# Designing a minibinder against a Salinigranum FxLYD domain-containing protein

A histidine sits on a strand of this target with valines and a leucine close by, offering a ring that can both hydrogen-bond and pack within a greasy patch. The target is an FxLYD domain-containing protein from Salinigranum sp. XZGYJ-43, possibly just one domain of it. The binder has 71 residues, with three strands and a helix.

Target sequence: MDRRGFLRATGATLAATTASAAAGCQGVRPEPDLDWSYDYGAVEKDDVGVVRLVGTATNSGEVALPAAELVAHLLDDQGEVLSQRVAEFEHLARGEEAPFDLDFRLPLDRFRRVDGAVLSPRFPG

Starting binder: MKYTVEPGRGKNKKGKNLIALYVNVEKDGKKKYVIFPAEYDKESKDLDKLYEELLKKKPKEIEKKLKKALQ

Here is the predicted structure of the unmutated complex.
Amino acid sequence: MDRRGFLRATGATLAATTASAAAGCQGVRPEPDLDWSYDYGAVEKDDVGVVRLVGTATNSGEVALPAAELVAHLLDDQGEVLSQRVAEFEHLARGEEAPFDLDFRLPLDRFRRVDGAVLSPRFPG
Amino acid sequence: MKYTVEPGRGKNKKGKNLIALYVNVEKDGKKKYVIFPAEYDKESKDLDKLYEELLKKKPKEIEKKLKKALQ
């Protein structure tokens, strides 16, 4: 399993490796996948900072998605999570797009630590 | 300790692209994420290679966070 967007590793206790990418379950069956894009907005309002991610997700895989998620995290410059939101999608046919709008509200001291955002797809099943 | 790795991507506040390793740790039915972000140039051609290099760069940090996630 070394397809882009689908990286899986399994390791023994205390062994963190790039491991299973090369173990190569070369799946002949279609894999679920999402692609996405978004605009990043950030504003301070009173004593709260608001980060907003507004965008679209696309079923870029080869199978219909009865359910899918984008888990979004705001990170500081050390990679620590400051806030988390989840965008949920249902019944995405192949190539179908769906909008998402994620609104993170943080106290100003945490808001000012935000260095960026990362999103990761999930396929609950 | 058992874990899986999921890819993530986004942007930092300077507009640079980010890749991230989401290390999923499962213990007693609970799932937790530990995240290792890194900047990458959009001209990079192989995201799988970039994820592999990210893992190599921070092996002690990865082990430390995995141990903590299992507590």

All structures here are computed, and every verdict on binding comes from a prediction about the interface, not from a measurement.

In the starting model, the binder's first strand and the loop after it run along target residues D115 to S120, making backbone hydrogen bonds through P7, R9, K11 and K13. Binder R9 also forms a salt bridge with target D35 and rests against target W36. From the second strand, L18, A20 and Y22 cover target V118, and Y22 hydrogen-bonds to the histidine, target H73. From the third, I35 and P37 meet the patch around target L75. Mutations always refer to the binder.

## Trial 1

What happens with P7K+Y33F+E63K, which alters the first strand, the third strand and the helix?

Result: The combination is predicted to be neutral, and the starting design stays. K7 keeps proline's hydrogen bond to target S120, since that bond uses the binder's backbone. Where Y33 only grazes target R122, F33 settles against target H73 and V81. K63 gives up the contact with target L14, and binder Y3 and V5 lose some of their hold near the target's N-terminus. The gains and losses may cancel.

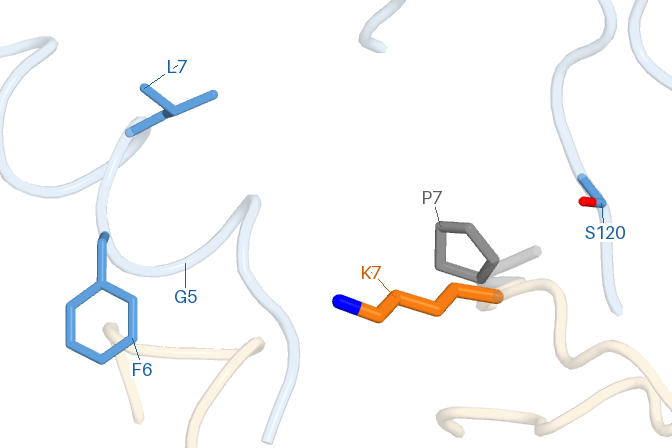
P7K, with the old side chain in gray, the new one in orange, and target G5, F6, L7 and S120 in blue. Each close-up shows one of several predicted models, with close polar atoms joined by dashes; the discussion ignores those that don't recur across predictions.

## Trial 2

How does L18N, a polar replacement on the second strand, fare?

Result: The predicted effect is negative, and the mutation is dropped. Leucine lies against target V118, whereas asparagine hydrogen-bonds to the backbone of target A117, and the binder moves. The new bond probably fails to repay the lost hydrophobic contact, because an amide can already make good hydrogen bonds with water.

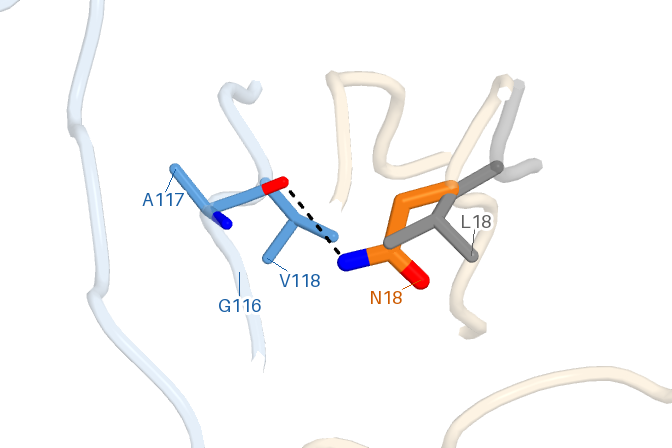
L18N beside target G116, A117 and V118.

## Trial 3

What about E6G+N12L+E63L, with two changes in the first strand and one in the helix?

Result: These mutations are predicted to be neutral together and are not kept. G6 loses glutamate's contact with target R122, and L63 loses the one with target L14. L12 leans on target D115, which asparagine only brushes, and as the binder repositions, its K13 reaches target Y40 and V114. Contact seems to be redistributed with no net gain.

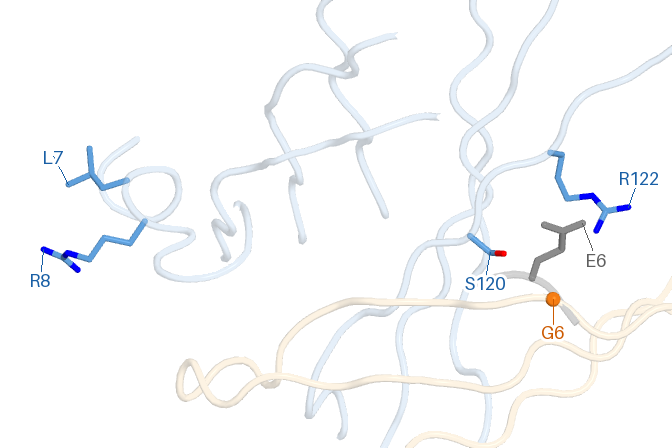
E6G with target L7, R8, S120 and R122.

## Trial 4

What follows from N24V+K31I+A69L, which adds hydrophobic character to the second strand, third strand and helix?

Result: This set is predicted to be beneficial, and it becomes the best design so far. None of the original residues touches the target consistently. V24 and I31 just reach target R122, while L69 stays clear.

The more telling changes involve other binder residues. Y22 gains a hydrogen bond to the backbone of target V71 and a contact with target L119, and Y33 now lies against target V71. Some first-strand contacts disappear. Valine and isoleucine both favor strands, so they may steady the sheet that presents these tyrosines, but no single mutation can be given the credit.

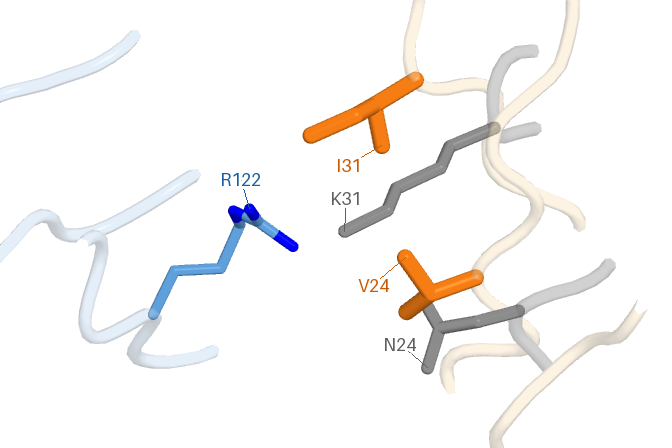
N24V and K31I near target R122.

## Trial 5

Does E53K, a charge reversal in the helix, matter?

Result: The predicted effect is neutral, so the trial 4 design stands. Neither side chain has a lasting contact with the target, which probably explains the tolerance. Elsewhere, binder Y3 gains a hydrogen bond to the backbone of target A12, and binder Y33 parts from target R122.

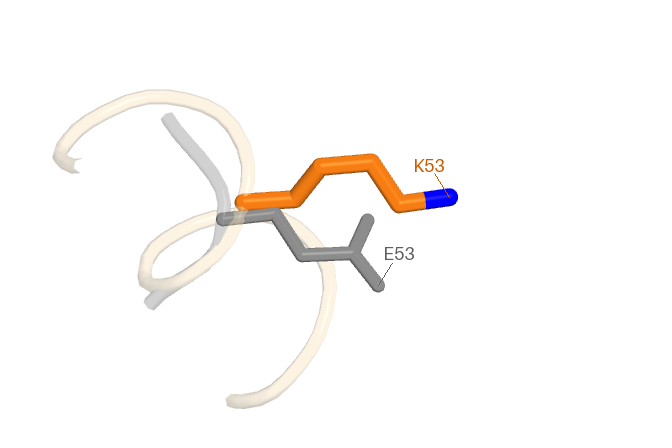
E53K, with no target residue close enough to draw.

## Trial 6

What does L54R do at the next position in the helix?

Result: It too is predicted to be neutral and is left behind. Leucine and arginine both stay off the target. Binder Y22 loses its bond to the backbone of target V71, and binder Y33 its contact with target R122, suggesting that neither interaction is essential.

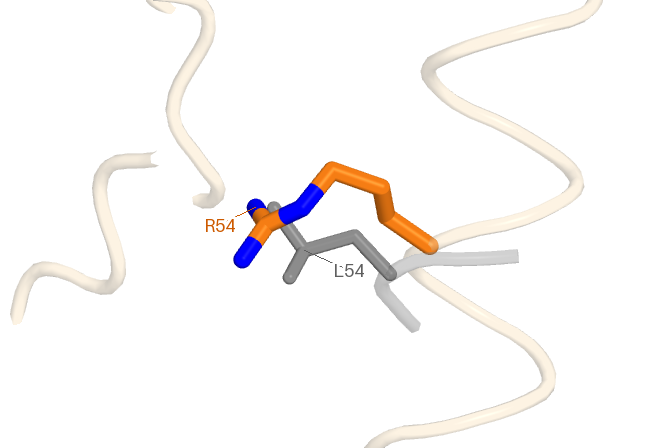
L54R, with no target residue in range.

## Trial 7

And S44E, which puts a negative charge in a binder loop?

Result: The prediction is again neutral, and serine stays. Neither residue engages the target, and the other contacts hold, so the added charge appears to have no partner to attract or repel.

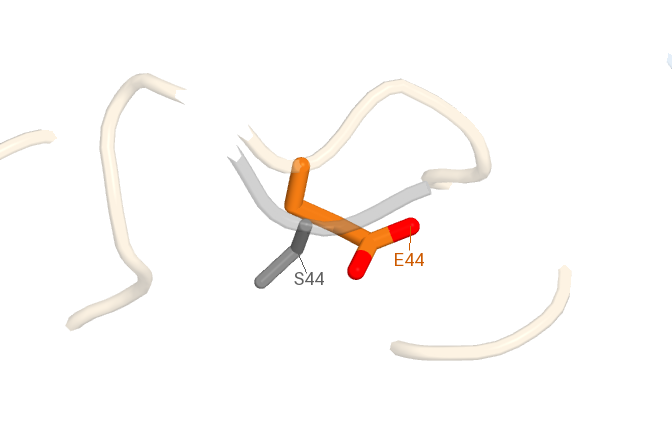
S44E, with no target residue near enough to show.

## Trial 8

What happens when Y33R replaces a ring on the third strand with a positive charge?

Result: The mutation is predicted to be strongly deleterious and is discarded. In the best design so far, Y33 nestles among target V71, H73, Q84 and R122. Arginine loses that packing and brings its charge close to the like charge of target R122. Binder Y22 also lets go of target V71 and L119.

Lost packing and repulsion probably both contribute. Phenylalanine is tolerated here as part of trial 1, which fits a preference for an uncharged ring.

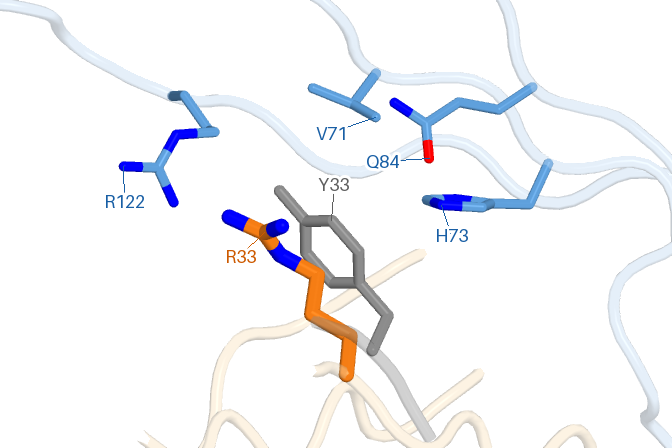
Y33R among target V71, H73, Q84 and R122.

## Trial 9

What does E6Q, which removes a charge from the first strand, change?

Result: The predicted effect is neutral, and glutamate is retained. E6 forms a salt bridge with target R8 in the best design so far. With the binder seated differently, Q6 instead hydrogen-bonds to target S120 and the backbone of target P121. Together with the glycine in trial 3, this suggests that the position has no strict need for an acid.

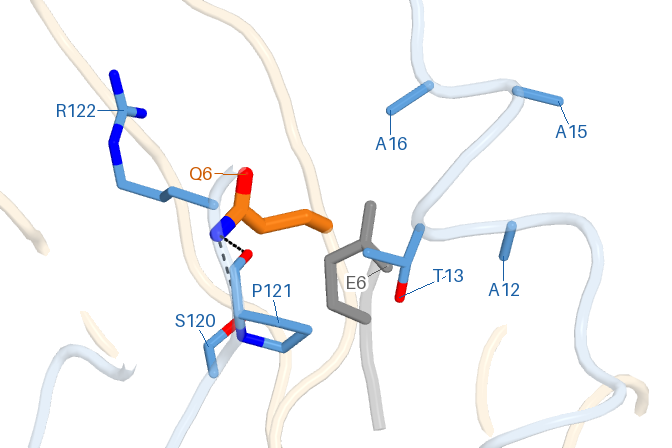
E6Q with target residues including S120, P121 and R122.

## Trial 10

How does I35L+Y51F+K68E fare, with one change on the third strand and two in the helix?

Result: The trio is predicted to be deleterious and is not carried forward. I35 touches target H73, L75 and V118. In the shifted complex, L35 keeps target H73 and meets V81, but loses L75 and V118. F51 lacks tyrosine's faint contact with target L7, and position 68 stays away from the interface. Leucine's different branching may fit the patch less well, although the helix mutations could share the blame.

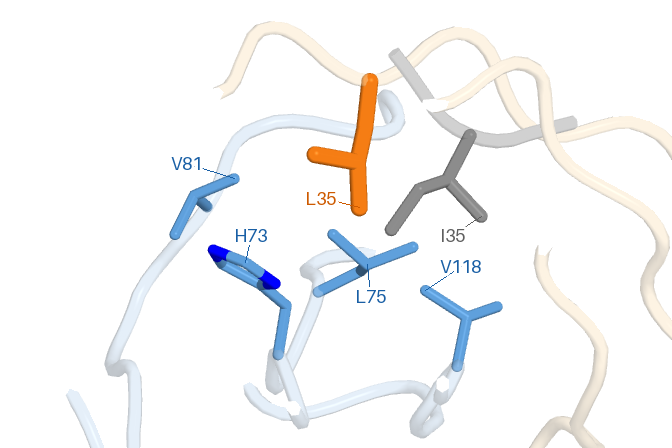
I35L facing target H73, L75, V81 and V118.

## Trial 11

What does I35Q do on its own?

Result: Its predicted effect is strongly negative, so isoleucine stays. The contacts of I35 with target H73, L75 and V118 have no counterpart to examine, because the variant cannot be placed reliably on the target. A polar amide is probably costly to bury in this largely hydrophobic patch. With trial 10, this points to a need for a nonpolar side chain, and perhaps one of a particular shape.

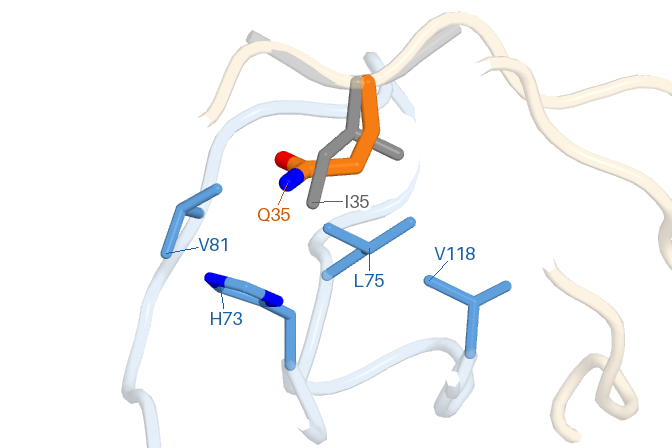
I35Q, laid onto the earlier design's pose, with target H73, L75, V81 and V118.

## Trial 12

What comes of V5I+A20G+L55E, spread over the first strand, second strand and helix?

Result: The predicted effect is negative, and all three are dropped. V5 and L55 only skim target L7. After the binder moves, I5 rests on target A12 and E55 grazes target L14. G20 retains just a trace of alanine's contact with target V118, and binder Y22 and Y33 lose contacts too. Glycine removes a packing methyl group and tends to destabilize strands, making it a plausible but unproven cause.

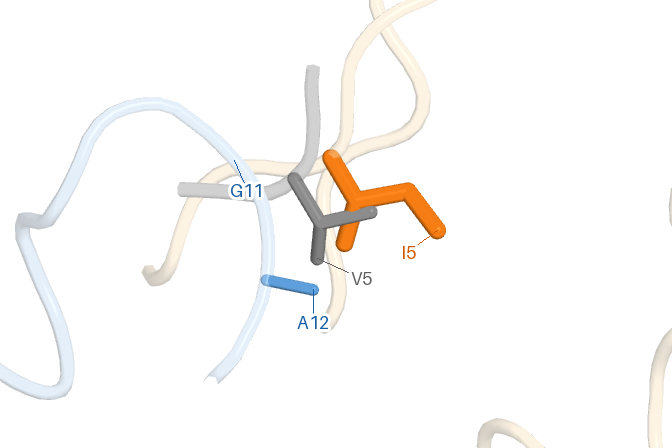
V5I next to target G11 and A12.

## Trial 13

What about V5T, which keeps the branched shape but adds a hydroxyl?

Result: Threonine is predicted to be neutral and is not adopted. Valine's light touch on target L7 disappears and the binder shifts, so that contact appears to contribute little.

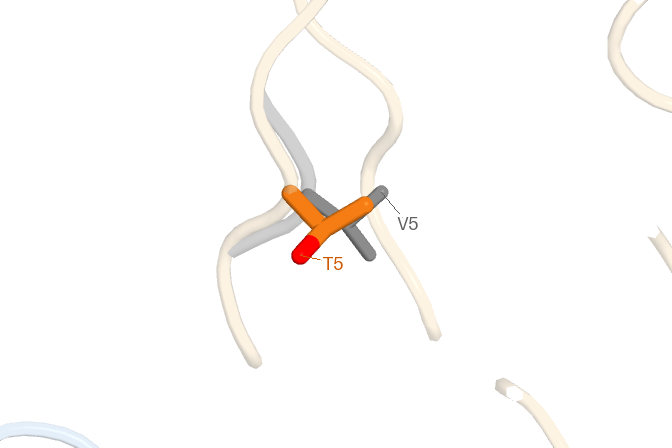
V5T, with the old binder laid onto the new pose and no target residue close enough to draw.

## Trial 14

How does the first strand respond to the aromatic ring of P7F?

Result: The mutation is predicted to be strongly deleterious, and proline remains. F7 keeps the backbone hydrogen bond to target S120 and adds a contact with target R4. However, the binder is displaced, its Y22 loses target V71 and L119, and its Y33 loses target R122.

Since lysine is tolerated here within trial 1, losing proline is unlikely to be the whole explanation. A bulky, rigid ring may be harder to accommodate than a flexible chain.

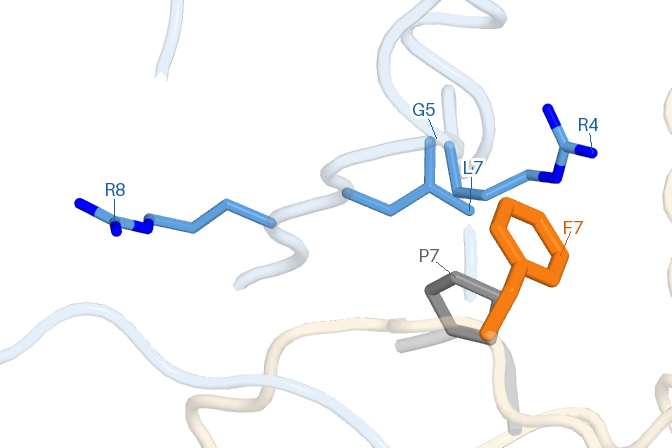
P7F near target R4, G5, L7 and R8.

## Trial 15

What is the effect of L55Q alone, in the helix?

Result: The change is predicted to be neutral and is set aside. A glancing contact with target L7 becomes an equally faint one with target F6. The binder shifts and sheds the same Y22 and Y33 contacts as in trial 6. Position 55 does not seem to require a hydrophobic residue, though this does not settle the role of its charge in trial 12.

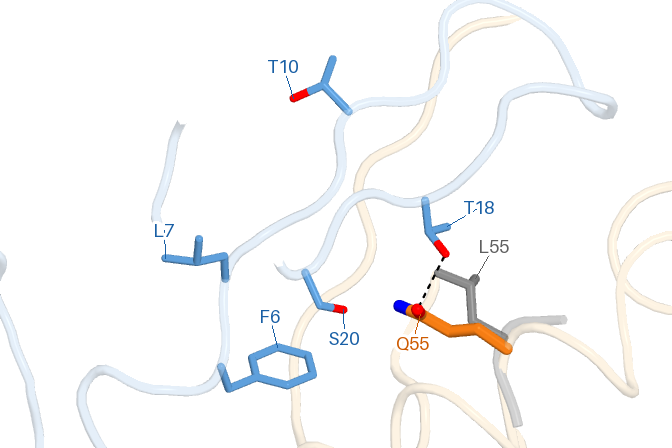
L55Q with target residues including F6, L7 and T10.

## Trial 16

What happens with P59R, further along the helix?

Result: Arginine is predicted to be beneficial and joins the trial 4 mutations in the best design so far. Neither residue makes a persistent contact with the target, so the contacts do not explain the gain. Proline lacks the backbone NH used in helical hydrogen bonding, and replacing it may steady the binder's own fold.

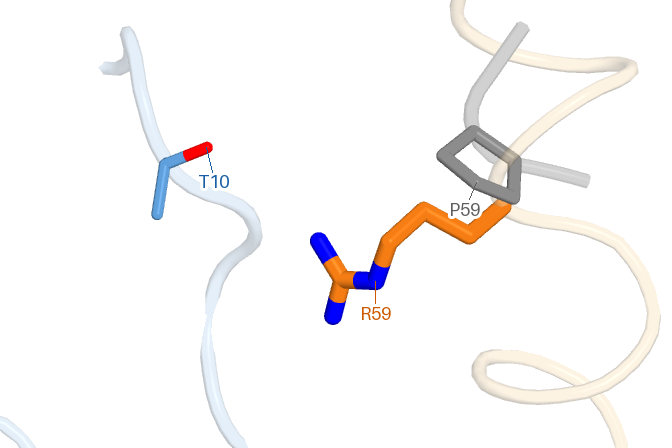
P59R with target T10.

## Trial 17

What does K11S, a shorter side chain on the first strand, do?

Result: The predicted effect is neutral, and lysine is kept. Both residues make the backbone hydrogen bond with target A117. Serine adds a hydrogen bond to target Y38 as the binder shifts, without a net gain. The backbone pairing probably matters more here than the side chain.

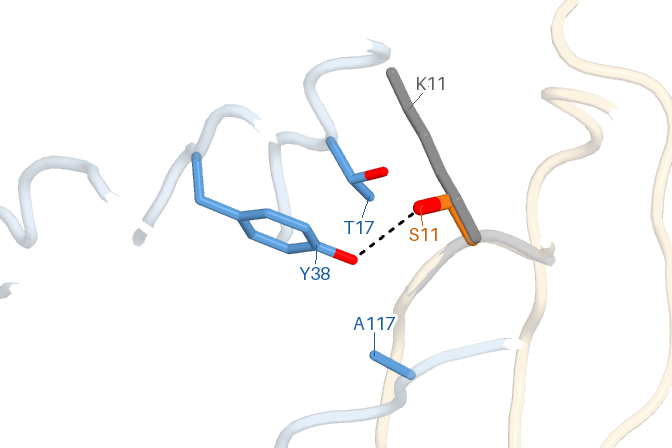
K11S, with the old binder laid onto the new pose, beside target T17, Y38 and A117.

## The final design

The best design overall comes from trial 16 and carries N24V+K31I+P59R+A69L. Its predicted improvement over the start is large, and its interface is modelled with confidence.

Final binder: MKYTVEPGRGKNKKGKNLIALYVVVEKDGKIKYVIFPAEYDKESKDLDKLYEELLKKKRKEIEKKLKKLLQ

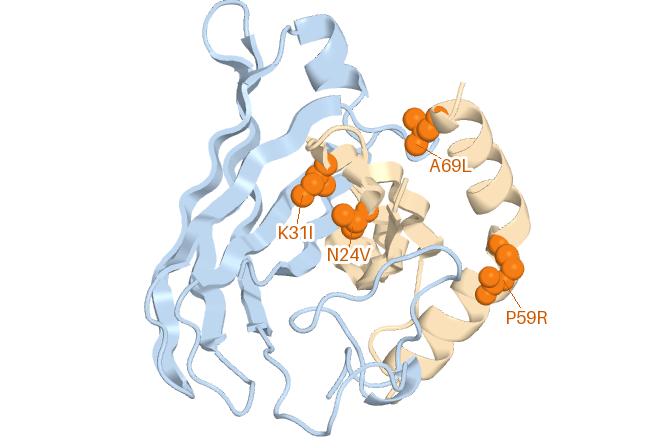
The final complex, with the target in pale blue, the binder in pale orange, and side chains that differ from the start as orange spheres.

## What this target wants from a binder

The predictions favor a binder strand that pairs with target D115 to S120 through the backbone at positions 7, 9, 11 and 13. Beside it, they favor nonpolar cover for target H73, L75 and V118: leucine at binder position 18, isoleucine at 35 and, less certainly, alanine at 20. Binder position 33 suits an uncharged aromatic ring near target V71, H73 and R122.

Binder Y22 at target H73, R9 at target D35 and W36, P37 at target L75, and K65 at target E80 complete the main modelled contacts, although no trial mutates them. Away from this core, the predictions favor V24, I31 and L69 as a group, and arginine over proline at 59. Binder positions 5, 6, 44, 53, 54 and 55 tolerate the single changes tried.

The changes to avoid, by prediction, are polar amides at binder positions 18 and 35, a positive charge at 33 facing target R122, and a bulky ring at 7.